# Designing a minibinder against RlpA

The target was the probable endolytic peptidoglycan transglycosylase RlpA from a Gemmatimonadota bacterium.

Target sequence: METSDGYREEGIASWYGGYFHGRQTSSGDVYDMYLMTAAHKSLPLPTYVRVTHLANGRSVILRVNDRGPFVEDRIIDLSFTAATKLGMADQGTARVEVVALDPPAQDRTP

Starting binder: MFSKEQVIEMIAEGPEKFLDGLLKDPFASDDEKKAYEAIKKMYDNGEASNKEIAKKLYELLQEQ

Predicted structure:
């Protein structure tokens, strides 16, 4: 996917297990379970997304910095901290809406 | 599926890093940042154990 413009999808989210902490992502970043990040199959790296937990109405904004999940029934994997803030870490999965956003100007890198 | 206790234990493995991640979120509200900073002061001052800090963070994030 060359652009994130207009991207919106509903589907199942999960989160990375703790033993992935400290491993390189496909973008070359290191997965840090304590950062607000996510993996997505096709959005540009990086893309900021709003993820809304459809059952509880909570939202988080995450930086997509990795590829995956590579299983057909999930659309996004969250970092541990993101999943906890969204209220879904204990269930392991949740139905979410994912909407691509413009990045904040201070985080933009030329 | 993870129990509440299992999630709290994962926070407790690095509560300072967990707090730092929450505070570095450019989209966190001022009220959220104030709550995170209050818990960070408790951690920094040694006022609570890692597990107690993790429980406070879990409960804050779950809207108890």

All structures and binding effects described here were predicted by computer rather than measured.

## 1. F2→Y, L22→T and Y36→R

Our calculations indicated that F2→Y, L22→T and Y36→R together were neutral toward complex formation. In the binder's opening loop, Y2 still lay against target W15 and kept its backbone hydrogen bond to D90. Position 22 in helix 2 shifted from target T81 to K85, while R36 in helix 3 brought a positive charge near that same lysine. Gains and losses may have cancelled, and the starting design remained the incumbent.

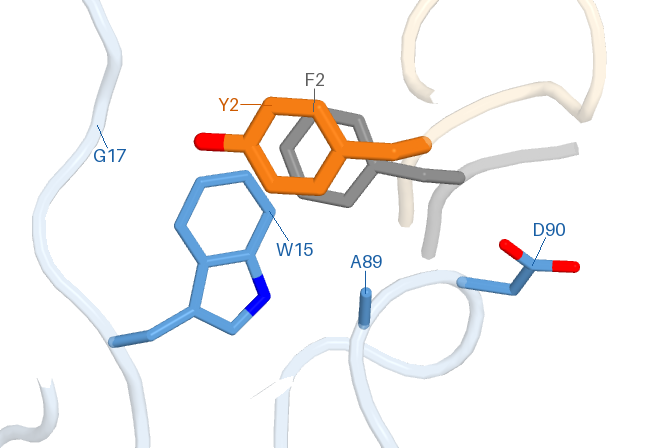
F2→Y beside target W15, G17, A89 and D90, with the old side chain gray, the new one orange and target residues blue. These views use one predicted model apiece and draw its polar contacts as dashes; the text goes by what most predictions agree on, which may be fewer bonds.

## 2. G21→R, F27→M and E32→K

With G21→R, F27→M and E32→K, the modelled complex seemed far more loosely bound, and no reliable pose emerged. In the incumbent, G21 grazed target Y34, L35 and M36, F27 rested on target Y48 and I61, and E32 formed a salt bridge with target K85. Charge reversal at 32 and crowding at 21 were both plausible culprits.

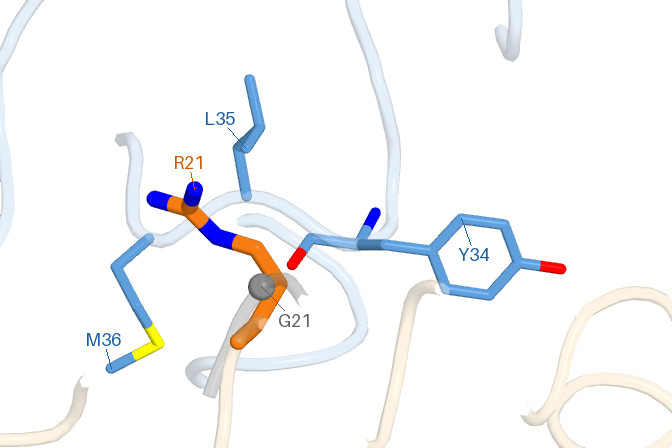
G21→R with target Y34, L35 and M36.

## 3. F2→Y

Binding was evaluated for F2→Y alone, which was predicted neither to help nor to hurt. Tyrosine packed against target W15 and D90 as phenylalanine had, and kept the backbone hydrogen bond to D90. The extra hydroxyl apparently added little, and the incumbent stayed.

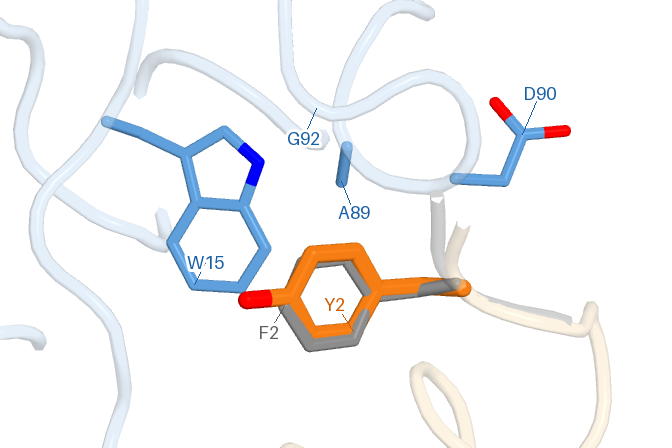
F2→Y with target W15, A89, D90 and G92.

## 4. F2→L, E13→W and Y36→M

With F2→L, E13→W and Y36→M in place, the binder was expected to hold the target about as well as the incumbent, which was retained. L2 kept both the contact with target W15 and the backbone bond to D90, suggesting that an aromatic ring was optional there. W13 in helix 1 reached target M33, while M36 had no consistent partner.

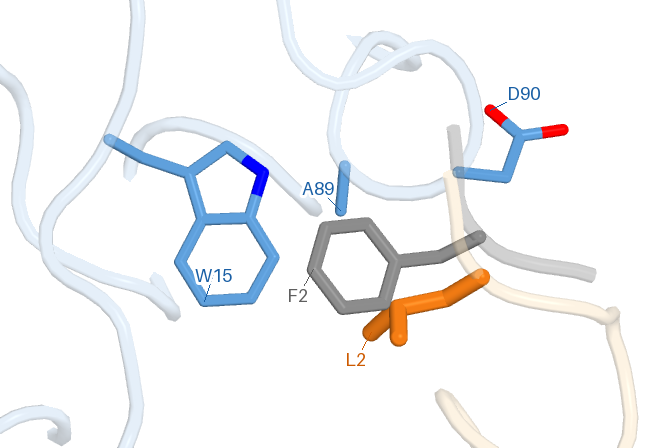
F2→L with target W15, A89 and D90.

## 5. L61→Q

The computed verdict on L61→Q was weaker binding. In helix 4, the binder's leucine had packed against target T84 and K85. Glutamine kept the T84 contact and a backbone hydrogen bond to target R58, but let go of K85. A polar amide probably made a poorer cover for the hydrocarbon stem of that lysine.

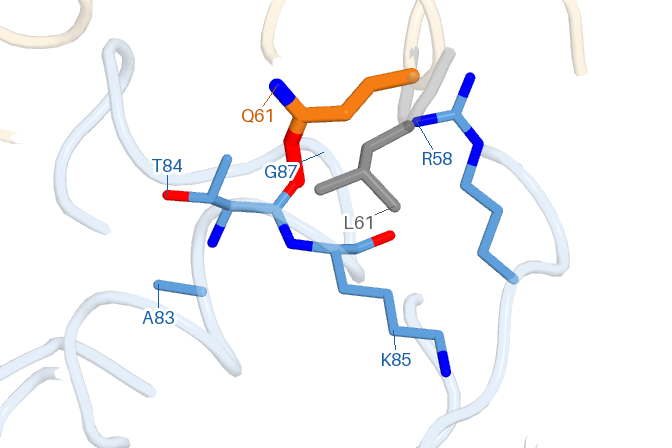
L61→Q with target R58, A83, T84, K85 and G87.

## 6. F2→Y, F27→A and E63→A

Our calculations indicated that F2→Y, F27→A and E63→A strongly favored complex formation, and this design became the incumbent. In the loop after helix 2, F27 had touched target Y48 and I61; the smaller alanine settled against V60 and I61. Binder D25 also reached target V60, while binder L22 gained a contact with K85 and binder K17 a salt bridge with D32. Position 63 only brushed target R58, before and after.

Removing the ring may have let the loop sit closer to the target's strand. Since F2→Y had been neutral alone, the alanines were the likelier source of the gain, though neither was tested separately.

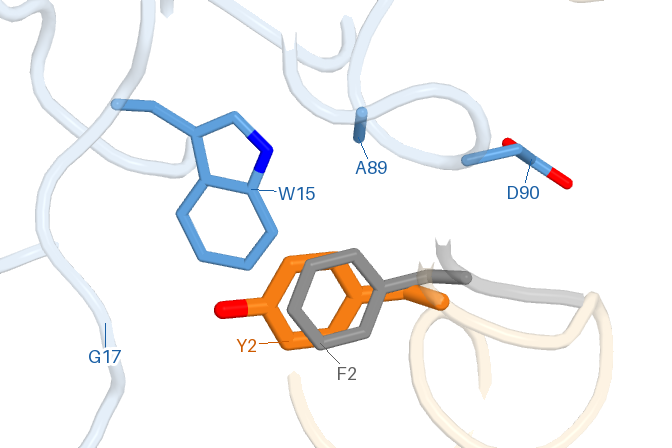
F2→Y with target W15, G17, A89 and D90.

## 7. M10→P

With M10→P, the modelled complex seemed more tightly bound, and the proline was carried into a new incumbent. This helix 1 position kept its packing on target M33 and F80 and its backbone hydrogen bond to Y34, but no longer reached W15. Binder Y2 picked up target G92, while the K17 salt bridge disappeared.

The contacts did not clearly explain the gain. Proline usually disrupts helices, but here its compact, rigid ring may have suited the nonpolar surface.

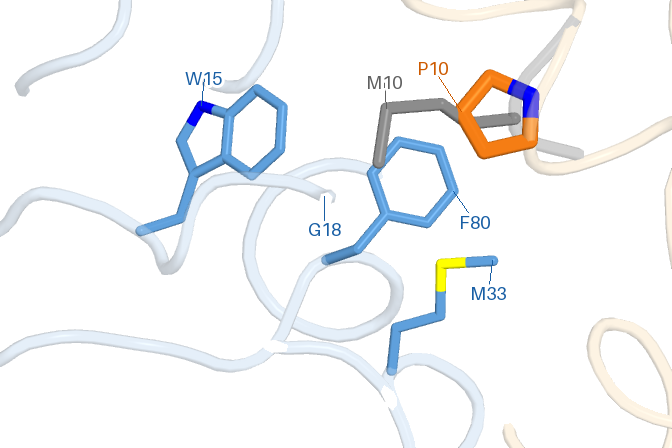
M10→P with target W15, G18, M33 and F80.

## 8. V7→L, D25→W and Q62→N

Binding was evaluated for V7→L, D25→W and Q62→N, which together were predicted to hurt it badly. L7 in helix 1 traded target F80 for W15, and N62 lost a faint contact with target D90. W25 reached target Y48, I61 and P104, but gave up the aspartate's salt bridge with K85 and hydrogen bond to the I61 backbone. Binder P26 and A27 also came off the strand, suggesting that a displaced loop contributed.

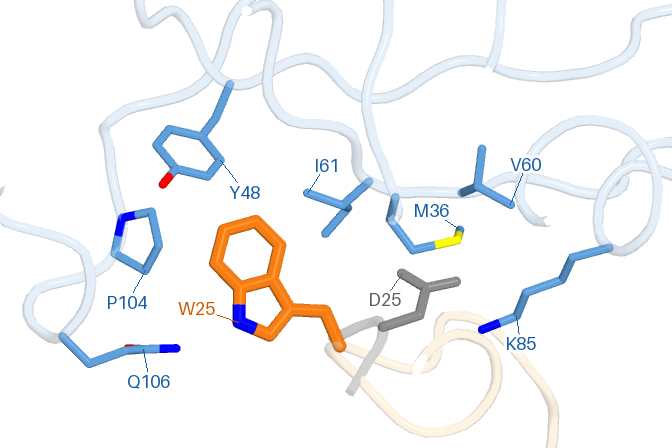
D25→W with target M36, Y48, V60, I61, K85, P104 and Q106.

## 9. V7→I, P10→M and Q62→M

Carrying V7→I, P10→M and Q62→M, the binder was expected to bind about as well as the incumbent, which stayed. I7 matched valine's contacts with target F80, A89 and D90, and M10 exchanged target M33 for W15. M62 spread over target T84, G87, A89 and D90, while binder Y58 lost its hold on D90. The other substitutions may have offset giving up the proline.

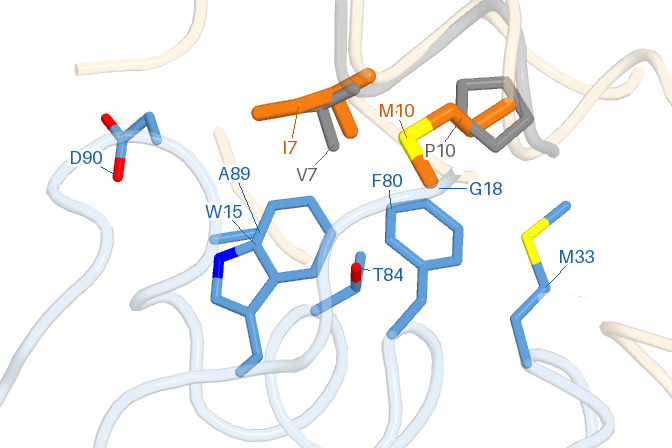
P10→M and V7→I with target W15, G18, M33, F80, T84, A89 and D90.

## 10. L22→D, P26→I and Y58→H

The computed verdict on L22→D, P26→I and Y58→H was much weaker binding, with no dependable placement on the target. In the incumbent, L22 lay against target K85, P26 touched target I61, and Y58 in helix 4 both packed against and hydrogen-bonded to target D90. Lost nonpolar packing, a looser loop or histidine's shorter reach could each have contributed.

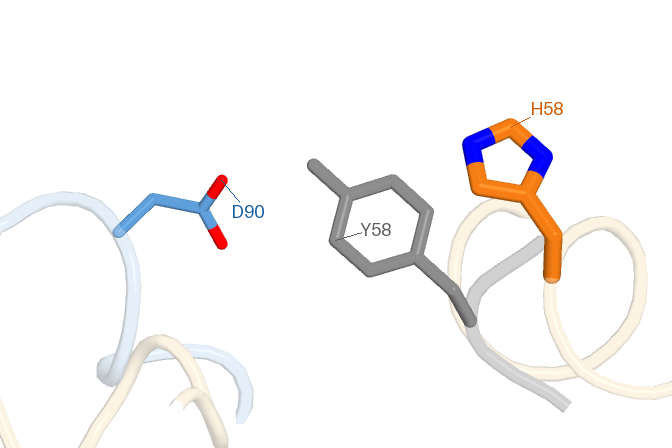
Y58→H near target D90, with the variant laid onto the incumbent's pose.

## 11. K34→A

Our calculations indicated that K34→A was neutral toward complex formation. Neither lysine nor alanine at this helix 3 position made lasting contact with the target, so the interface probably had little to lose or gain. The incumbent kept its lysine.

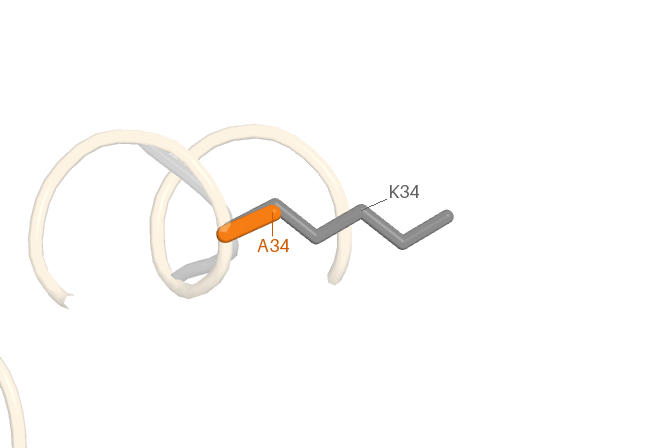
K34→A, with no target residue close enough to draw.

## 12. E32→S

With E32→S, the modelled complex seemed far more loosely bound. The binder's glutamate had reached from helix 3 to form a salt bridge with target K85, whereas the short, uncharged serine found no stable partner. No other contact changed, which pointed to this charge pair as a major support of the interface.

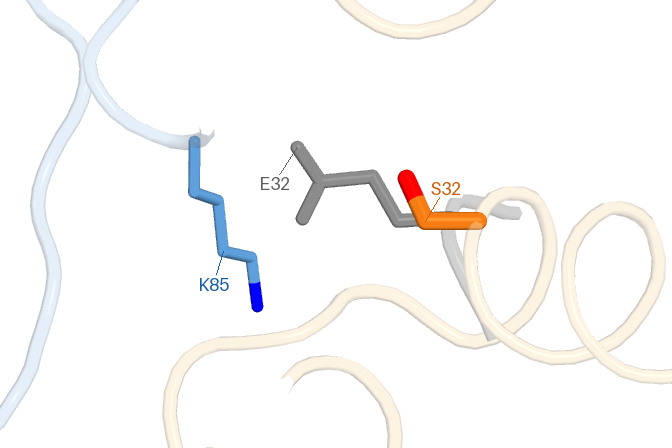
E32→S with target K85.

## 13. F18→L, D25→V and L60→Y

Binding was evaluated for F18→L, D25→V and L60→Y, which were predicted to damage it severely and left the pose uncertain. F18 in helix 2 had nestled among target Y34, F80, T81 and T84, a patch that leucine might fill less well. Valine could not reproduce D25's salt bridge or side-chain hydrogen bond. L60 had not engaged the target, making the other two substitutions the more obvious suspects.

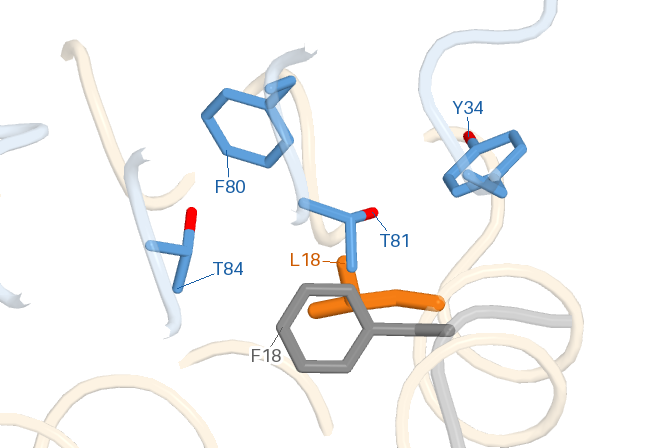
F18→L with target Y34, F80, T81 and T84.

## 14. V7→N

With V7→N in place, the binder was expected to bind far worse. Asparagine still touched target F80 and A89, and even added hydrogen bonds to D90 and the A89 backbone, while binder M1 lost target Q91. Those bonds probably failed to repay the cost of stripping water from an amide at a largely hydrophobic site.

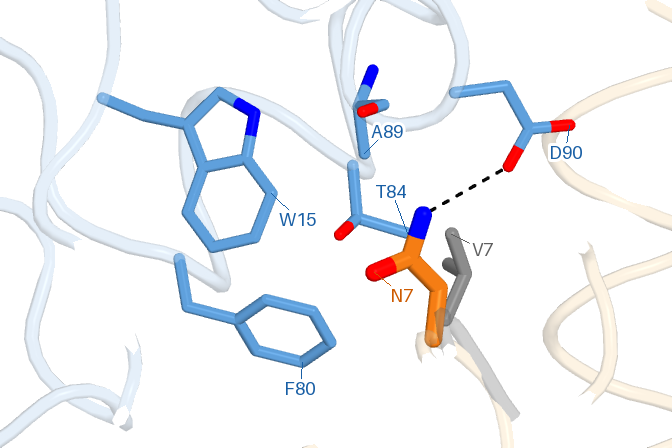
V7→N with target W15, F80, T84, A89 and D90.

## 15. P10→W

The computed verdict on P10→W was much weaker binding. Tryptophan kept the proline's contacts and added target W15, G17, G18 and Y19. However, binder Y2 lost its backbone hydrogen bond to target D90 and its packing on D90 and G92. The bulky ring seemed to win its extra surface by dislodging the binder's opening loop.

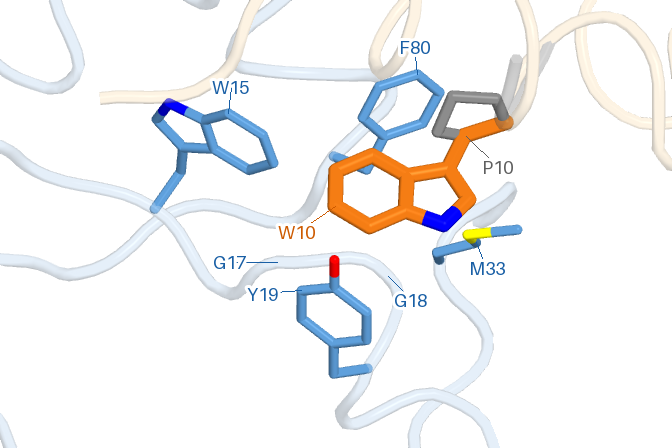
P10→W with target W15, G17, G18, Y19, M33 and F80.

## 16. Y2→V, V7→T and D25→W

Our calculations indicated that Y2→V, V7→T and D25→W strongly disfavored complex formation, and no trustworthy binding mode was found. The substitutions shortened the side chain covering target W15, added a hydroxyl beside target F80 and removed an acidic partner of target K85. Their effects could not be separated, although every design that replaced D25 had fared poorly.

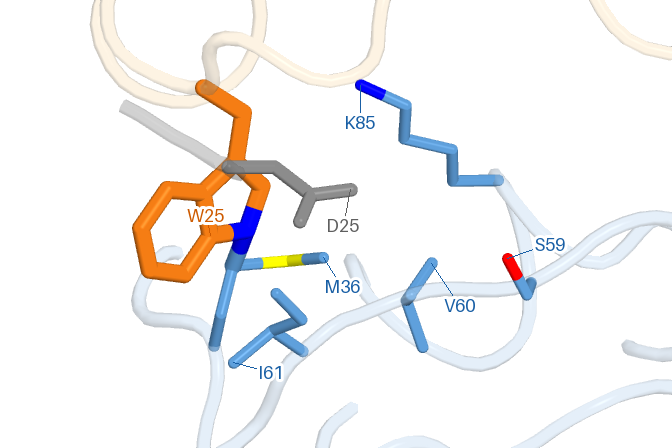
D25→W with target M36, S59, V60, I61 and K85.

## 17. G21→P

With G21→P, the modelled complex seemed far more loosely bound. Glycine had only skimmed target Y34 and M36, and proline packed against M36. Farther along the binder, however, D25 lost target V60 and its hydrogen bond to I61, and A27 also left I61. Proline may have distorted helix 2 or wedged it outward, shifting the loop that followed.

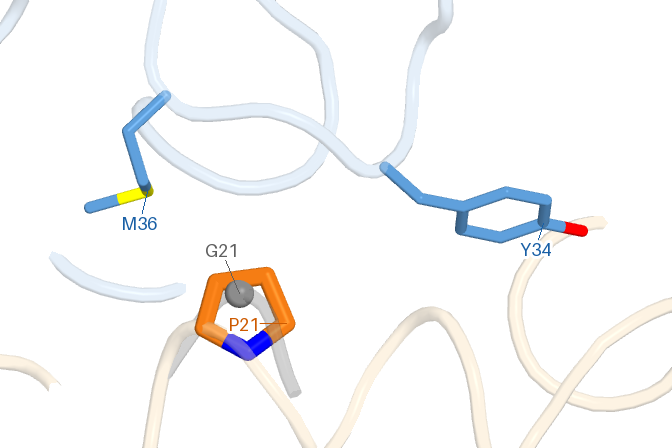
G21→P with target Y34 and M36.

## 18. E13→K

Binding was evaluated for E13→K, which was predicted to make little difference, so the incumbent stood. The glutamate in helix 1 had lightly brushed target M33 and Y34, and lysine brushed only Y34. With no charged partner at this edge of the interface, the sign of the charge apparently mattered little.

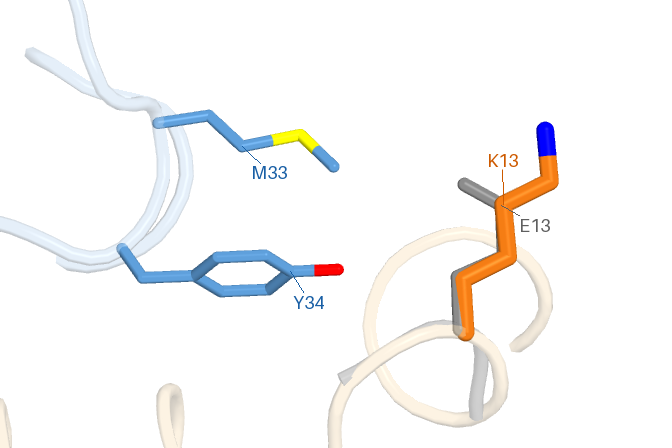
E13→K with target M33 and Y34.

## What this target wants from a binder

The best design was the seventh, carrying F2→Y, M10→P, F27→A and E63→A. It had a confidently modelled interface and was predicted to bind far better than the starting design.

Final binder: MYSKEQVIEPIAEGPEKFLDGLLKDPAASDDEKKAYEAIKKMYDNGEASNKEIAKKLYELLQAQ

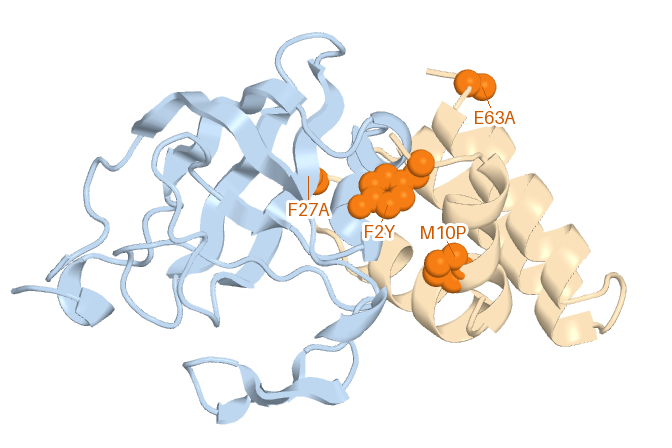
The whole final complex, with the target pale blue, the binder pale orange and side chains that differ from the start as orange spheres.

The predictions favored nonpolar side chains of the right size around target F80, which was covered by binder V7, P10, I11 and F18. Position 7 suited valine, and isoleucine was tolerated in combination. Position 10 preferred proline to methionine when changed alone. Phenylalanine at 18 looked worth keeping, though it was never tested separately. Nearby, phenylalanine or tyrosine at binder position 2 covered target W15 while the backbone bonded to D90.

Around target K85, the predictions favored acidic partners and nonpolar cover together: binder E32 and D25 paired with its charge, while L22 and L61 lay against it. The evidence was most direct for E32 and L61. The best design also fitted its D25, P26 and A27 loop against target V60 and I61, with a small side chain at 27 and glycine upstream at 21.

The changes to avoid were polar amides at binder positions 7 and 61, tryptophan at 10, proline at 21 and loss of the acid at 32, and probably at 25. Positions 13 and 34 appeared permissive. Across these models, new contacts were a poor bargain when they buried a polar group or displaced an existing anchor.